# Mutating a nanobody against a bacterial cyclase

The target is a cyclase from the Terrabacteria group, possibly a single domain of it: MDLLILAHLKSSFEDWKAVFDGDEAARSQFITGKVLVGKADEDTAMIVAYGVDMEALGAFMGAPEFAERTAAYVSGHSVYSLSEMGPPS

The starting binder is a nanobody (VHH): QVQLQESGGGSVQAGGSLKLSCAASGRSFSILTMGWFRQAPGQDREFVATINWNGSTKYADSVKGRFTISRDNAKNTGYLQMNSLKPEDTAVYYCAAFVVEYSSPFIWGWYWGQGTQVTVSS

The site on the target combines a helical stretch, from Met54 to Ala71, with a strand running from Ser75 to Tyr80. The binder's CDR3 loop lies against both, while residues from CDR1, CDR2 and the framework meet the helical part. Residues are numbered sequentially along each chain, not by an antibody scheme.

All structures and binding changes here are computed predictions, not measurements. Each trial mutates the working design, meaning the best binder so far, and is compared with it.

## Trial 1: Trp110 to Phe

The binder's Trp110, in CDR3, hydrogen-bonds to the backbone of the target's Met61 and rests against Gly62 and Ala67. Is the binder predicted to hold more tightly or more loosely with Phe here?

Result: Far more loosely. The variant has no reliable modelled position on the target and is dropped. Phe is aromatic but smaller, and it lacks the indole NH, so losing the hydrogen bond, some packing surface or both is the likely cause.

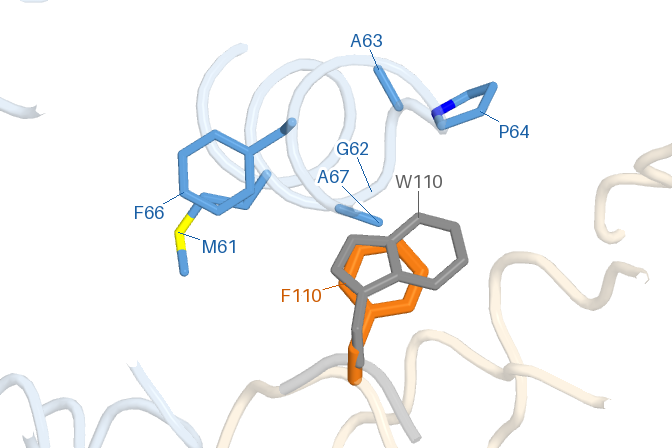
Trp110 to Phe near the target's Met61, Gly62 and Ala67, with the old side chain in gray, the new one in orange and target residues in blue. In every panel, a dashed line is a polar contact in that particular model; some don't hold up in repeat predictions, and the text doesn't count them.

## Trial 2: Trp110 to Asp

Were the binder to carry Asp in place of the same Trp110, which spans the target's Met61, Gly62 and Ala67, how would it fare?

Result: Likely far worse, so Trp110 stays. Again no dependable complex emerges. Asp is short and negatively charged, and can neither cover this nonpolar patch nor donate a hydrogen bond to a backbone carbonyl.

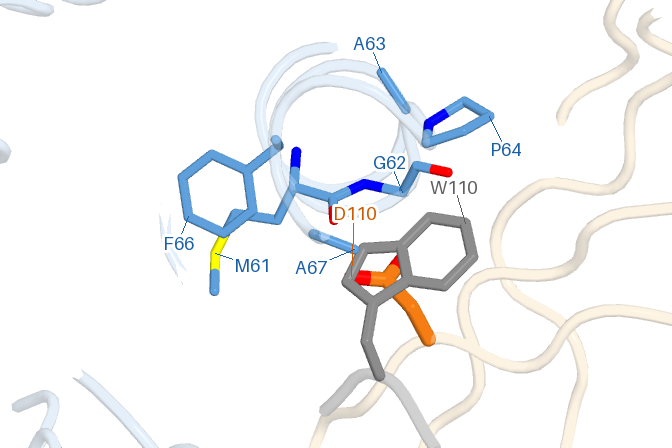
Trp110 to Asp, with the target's Met61, Gly62 and Ala67.

## Trial 3: Thr50 to Asn and Trp110 to Phe

The binder's Thr50, in CDR2, sits against the target's Pro64, and Trp110 bonds to the Met61 backbone. If Asn and Phe replace them, does predicted binding go down?

Result: Yes, it drops steeply, and the pair is discarded. The binder's placement is too uncertain to read contacts from. Phe110 alone has the same effect, so all we learn of Asn50 is that it offers no rescue.

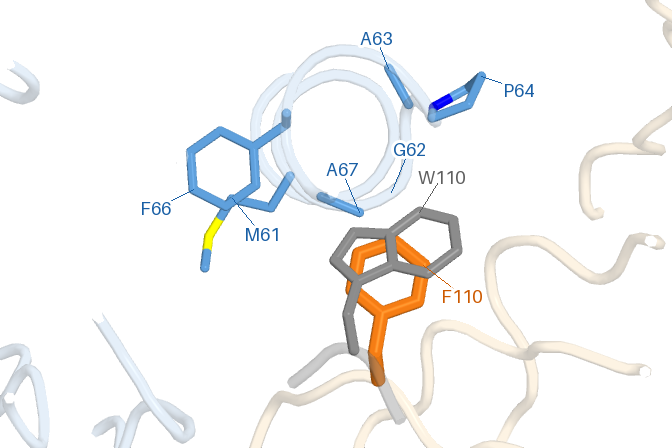
The Trp110 to Phe mutation of this pair, near the target's Met61, Gly62 and Ala67.

## Trial 4: Gly109 to Leu

The binder's Gly109, in CDR3, only grazes the target's Gly76. Is the Leu variant a weaker or stronger partner?

Result: Apparently neither, by prediction, and Gly109 stays. Leu109 meets the target's Ser75, and the binder's Trp53 reaches Gly58. However, the binder's Phe106 loses its backbone hydrogen bond with Val79, and Trp108 slips off Met54 and Leu57. The gains and losses plausibly cancel.

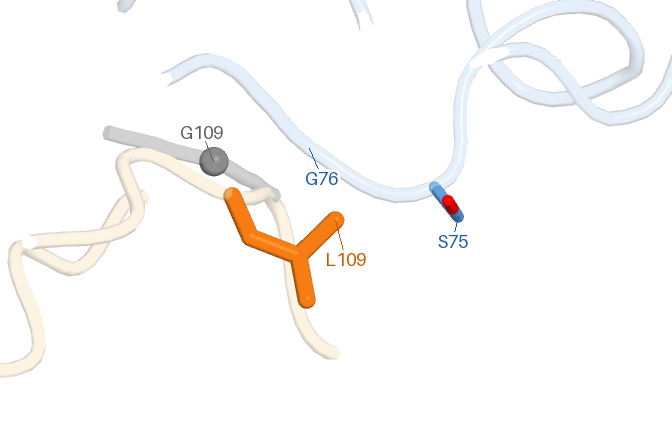
Gly109 to Leu beside the target's Ser75 and Gly76.

## Trial 5: Trp108 to His

The binder's Trp108, in CDR3, nestles among the target's Met54, Leu57, Met61 and Val79, while its backbone hydrogen-bonds with His77. With His at position 108, does binding drop?

Result: Yes, predicted binding falls sharply, and Trp108 stays. No trustworthy binding arrangement is found. The smaller, more polar ring is probably a poor filler for a hydrophobic pocket between helix and strand.

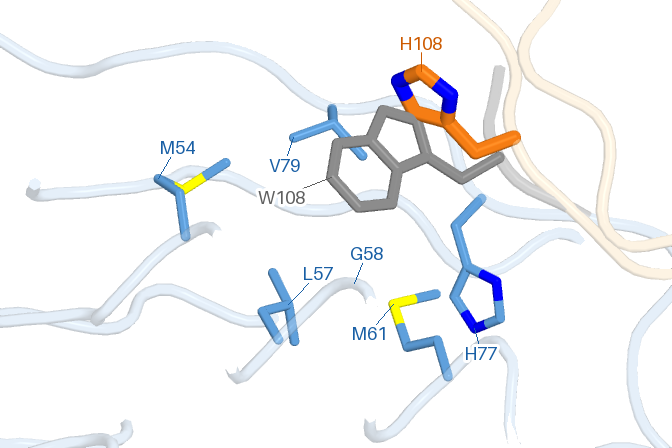
Trp108 to His, with the variant laid onto the earlier design's pose, among the target's Met54, Leu57, Met61, His77 and Val79.

## Trial 6: Phe98 to Arg and Pro105 to Leu

In the binder's CDR3, Phe98 covers the target's Met61 and Gly62, and Pro105 lies against Ser78 and Tyr80. What do Arg98 and Leu105 together mean for target engagement?

Result: Probably much weaker engagement, so neither is kept. The complex cannot be modelled with confidence. Arg brings a charge to a nonpolar contact and Leu removes proline's restraint on the loop, but this trial cannot divide the blame.

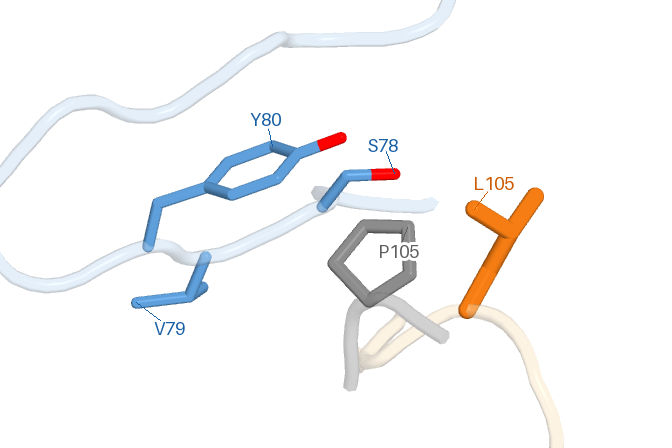
Pro105 to Leu, with the variant laid onto the earlier design's pose, beside the target's Ser78, Val79 and Tyr80.

## Trial 7: Ile107 to Thr

The binder's Ile107, in CDR3, just brushes the target's His77 and Ser78. Does Thr tighten or loosen the predicted grip?

Result: Neither; it is expected to bind about as well, and Ile107 stays. Thr107 makes the same faint contacts. The backbone of the binder's Phe47 gains a hydrogen bond to Glu68, while that of Trp108 loses one to His77. The side chain at 107 seems to carry little of the interface.

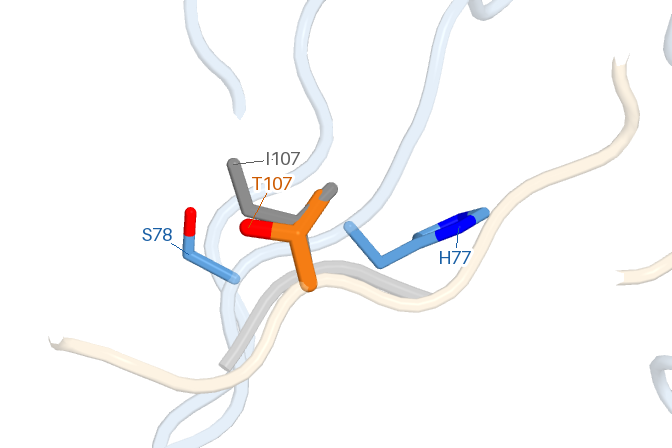
Ile107 to Thr next to the target's His77 and Ser78.

## Trial 8: Thr50 to His

The binder's Thr50 presses against the target's Pro64, alongside the framework residues Phe37 and Phe47. How would the binder fare with His at position 50?

Result: Likely worse, so Thr50 is retained. His50 still lies against Pro64, and the contacts offer no clear explanation. A bulkier polar ring may fit awkwardly in this nonpolar cluster.

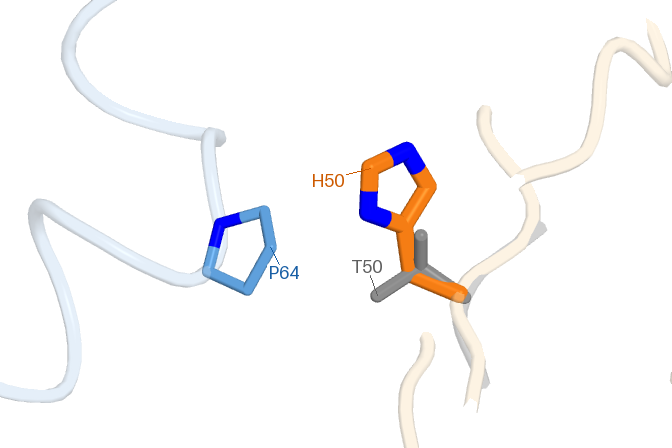
Thr50 to His beside the target's Pro64.

## Trial 9: Trp108 to Gln

The binder's Trp108 occupies the pocket formed by the target's Met54, Leu57, Met61 and Val79. If Gln takes its place, does predicted binding go down?

Result: Yes, it drops, and the mutation is set aside. Gln108 keeps Met61, Val79 and the backbone pairing with His77, but loses Met54, Leu57 and the additional hydrogen bond to His77. The binder's Trp112 picks up Ala71. Gln does less harm than His, yet both suggest that the pocket needs a large hydrophobic side chain.

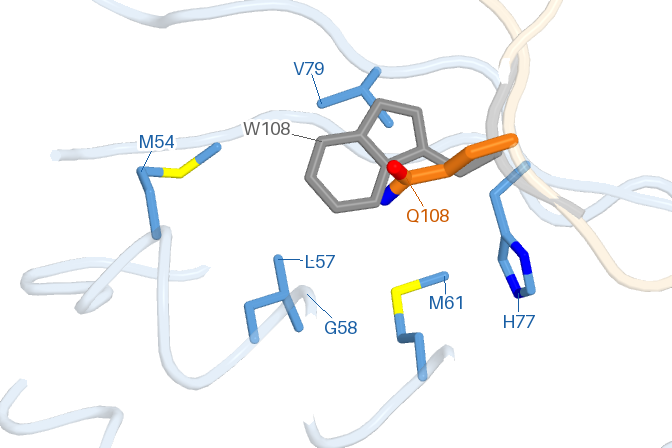
Trp108 to Gln among the target's Met54, Leu57, Met61, His77 and Val79.

## Trial 10: Asn52 to Arg

The binder's Asn52, in CDR2, has no lasting contact with the target. Does Arg make it a weaker or stronger partner?

Result: Stronger, the prediction indicates, and Arg52 enters the working design. It makes a glancing contact with the target's Ala59. Its greater reach may help, though so light a touch hardly explains the gain.

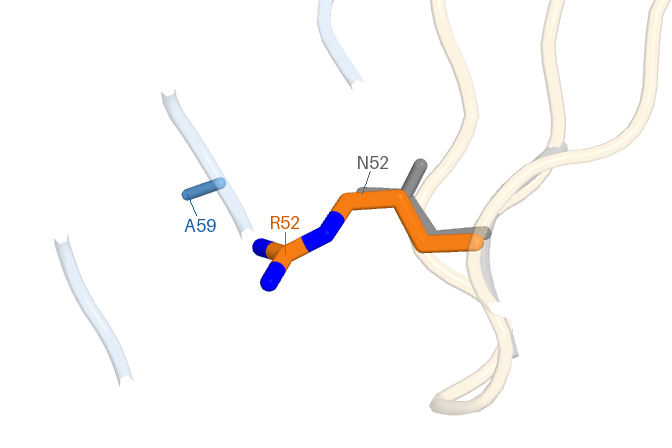
Asn52 to Arg near the target's Ala59.

## Trial 11: Arg52 to Lys

The binder's new Arg52 skims the target's Ala59. With Lys in its place, does binding drop?

Result: Yes, predicted binding declines, so Arg52 stays. Lys52 makes no steady contact, and the binder's Thr33 loses its hydrogen bond to the Gly62 backbone, although Trp112 gains Ala71. Positive charge alone seems insufficient. Arginine's extra length and broad guanidinium group may be what counts.

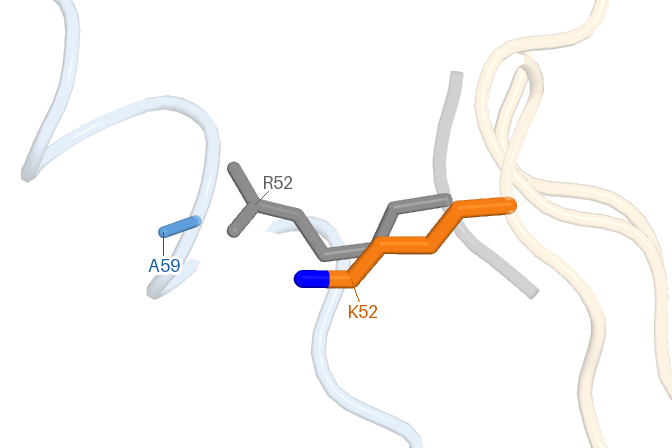
Arg52 to Lys near the target's Ala59.

## Trial 12: Phe106 to Leu

The binder's Phe106, in CDR3, forms a backbone-to-backbone hydrogen bond with the target's Val79. What does Leu do to target engagement?

Result: Probably stronger engagement, and Leu106 joins Arg52 in the working design. The backbone bond survives, and the binder's Trp108 now also meets the target's Gly58. The benefit may be indirect, with a smaller side chain letting the loop seat Trp108 more snugly.

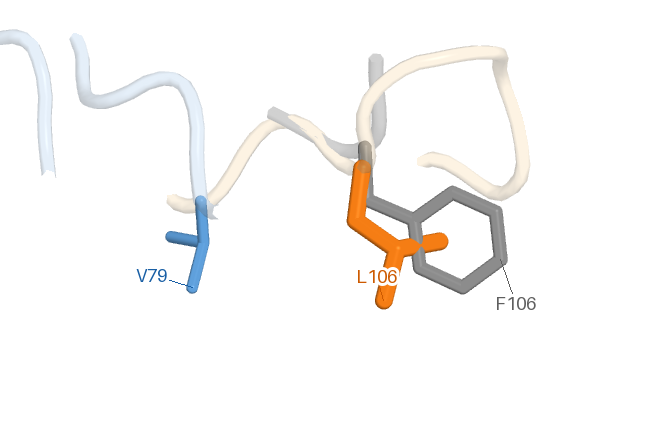
Phe106 to Leu beside the target's Val79.

## Trial 13: Phe98 to Tyr

The binder's Phe98 lies over the target's Met61 and Gly62. Is the Tyr variant predicted to bind more tightly or more loosely?

Result: Far more loosely, so Phe98 is kept. Tyr98 touches the same residues and the binder's Trp110 gains Ala63, but Trp108 loses Gly58, Met61 and a hydrogen bond to His77. The added hydroxyl probably finds no room or bonding partner and disturbs the neighboring aromatic packing.

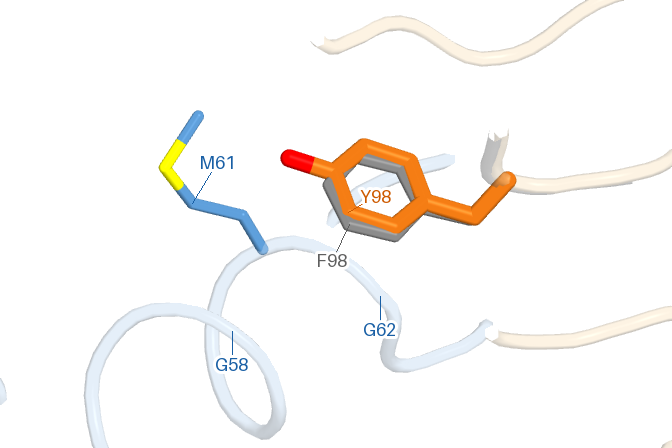
Phe98 to Tyr with the target's Gly58, Met61 and Gly62.

## Trial 14: Leu32 to Pro and Trp53 to Ser

Neither the binder's Leu32, in CDR1, nor its Trp53, in CDR2, touches the target consistently. Were they Pro and Ser, how would the binder fare?

Result: Likely better, and both are carried forward. Neither new residue makes steady contact, but the binder's Arg52 now hydrogen-bonds to the backbone of the target's Ala59, and Trp110 gains Phe66. Pro may stiffen CDR1, or Ser may free space beside Arg52. Because they arrive together, neither can be given the credit.

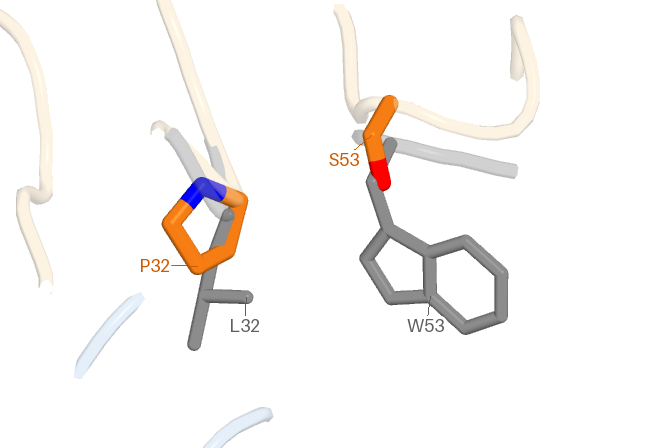
Leu32 to Pro and Trp53 to Ser, with no target residue close enough to be drawn.

## Trial 15: Ile107 to Phe

The binder's Ile107 remains at the fringe of the target's His77 and Ser78. If Phe is introduced, does predicted binding go down?

Result: No, it holds steady, and the working design is unchanged. Phe107 settles against the target's His8, Gly76 and His77. Meanwhile the binder's Trp108 loses a hydrogen bond to His77, Trp110 leaves Phe66 and Trp112 leaves Ala71. Extra contact at the edge appears to be paid for elsewhere.

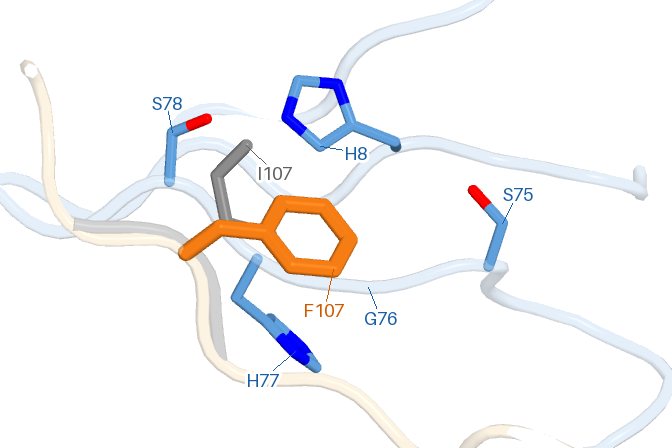
Ile107 to Phe near the target's His8, Gly76, His77 and Ser78.

## Trial 16: Arg52 to Gly and Pro105 to Glu

The binder's Arg52 bonds to the backbone of the target's Ala59, and Pro105 rests on Ser78 and Tyr80. Is a variant with Gly52 and Glu105 a weaker or stronger partner?

Result: Weaker, according to the prediction, and both are dropped. Glu105 hydrogen-bonds to Ser78 and Tyr80, but Gly52 has no steady contact and the binder's Trp110 loses Phe66. A cost from removing Arg52 would agree with the earlier trials, though the effect of Glu105 by itself is unknown.

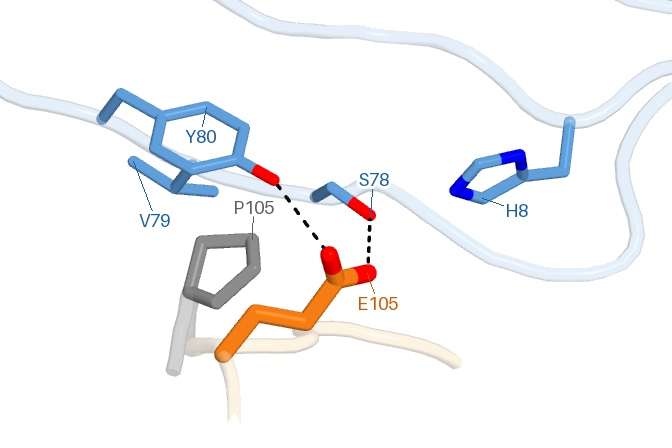
The Pro105 to Glu mutation of this pair, beside the target's Ser78, Val79 and Tyr80.

## Trial 17: Thr50 to Ala

The binder's Thr50 still sits against the target's Pro64. With Ala there, does binding drop?

Result: No, predicted binding stays about level, and Thr50 remains. Ala50 only grazes Pro64, while the binder's Trp110 moves into contact with it. Taken with the His variant, this suggests that position 50 tolerates shrinking better than added bulk and does not need its hydroxyl.

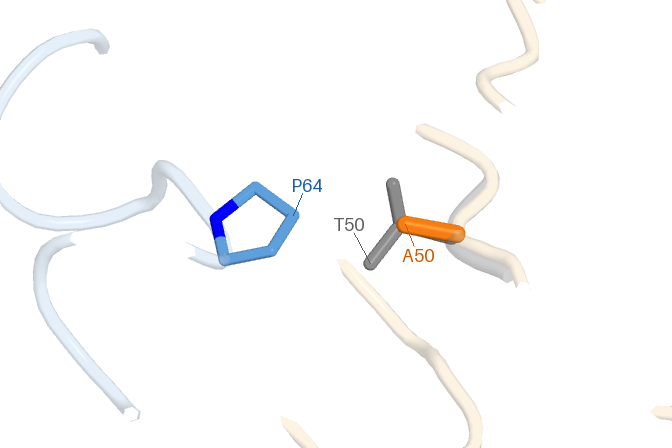
Thr50 to Ala beside the target's Pro64.

## Trial 18: Phe98 to Ala and Pro105 to Leu

The binder's Phe98 covers the target's Met61 and Gly62, and Pro105 meets Ser78 and Tyr80. What follows for target engagement when they become Ala and Leu?

Result: Probably much weaker engagement, so the pair is rejected. Ala98 loses Met61 and scarcely reaches Gly62, and Leu105 only skims Ser78 and Tyr80. The binder's Trp110 gains Pro64. Packing thins at both mutated positions, and either or both could be responsible.

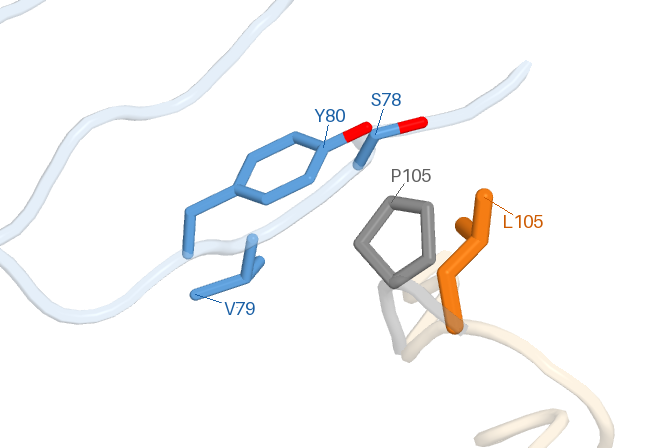
The Pro105 to Leu mutation of this pair, beside the target's Ser78, Val79 and Tyr80.

## The final design

The best design overall comes from trial 14 and carries Leu32 to Pro, Asn52 to Arg, Trp53 to Ser and Phe106 to Leu. It is predicted to bind far better than the starting nanobody, with a confidently modelled interface.

Its sequence is: QVQLQESGGGSVQAGGSLKLSCAASGRSFSIPTMGWFRQAPGQDREFVATIRSNGSTKYADSVKGRFTISRDNAKNTGYLQMNSLKPEDTAVYYCAAFVVEYSSPLIWGWYWGQGTQVTVSS

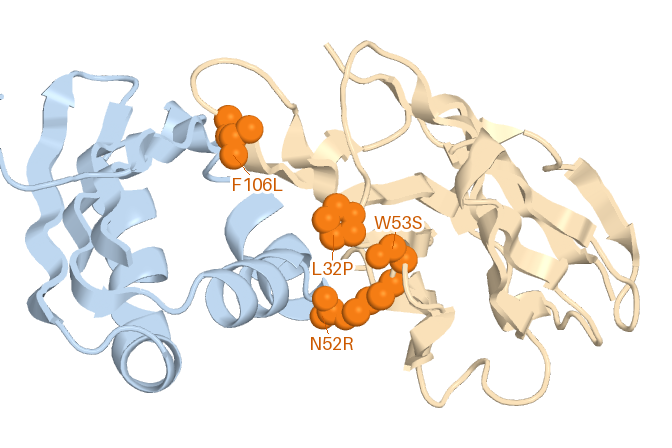
The whole final complex, with the target in pale blue, the binder in pale orange and the side chains that differ from the start as orange spheres.

## What this target wants from a binder

The predictions favor an aromatic core in the binder's CDR3. Trp108 fills the target's hydrophobic pocket of Met54, Leu57, Met61 and Val79. Trp110 supplies both a broad ring and a hydrogen bond to the Met61 backbone, and Phe98 covers Met61 and Gly62. Smaller or polar replacements for the tryptophans are best avoided, as is even an added hydroxyl at 98.

Along the target's strand, the modelled binder pairs its backbone with Val79 and His77 through positions 106 and 108, with Leu favored over Phe at 106. Pro105 is the cautious choice, although it is only ever changed alongside another residue. Positions 107 and 109 tolerate the substitutions tried, but their new contacts bring no predicted gain.

On the helical side, the predictions favor Arg at binder position 52, reaching the target's Ala59 backbone, together with the Pro32 and Ser53 pair. Position 50 suits a small side chain such as Thr or Ala beside Pro64, and His is disfavored. The remaining modelled contacts are never tested by mutation: the binder's Thr33 bonds to the Gly62 backbone, Lys58 forms a salt bridge with Glu65, Phe37 and Phe47 flank Pro64, and Trp112 rests on Ala67 and Ala71.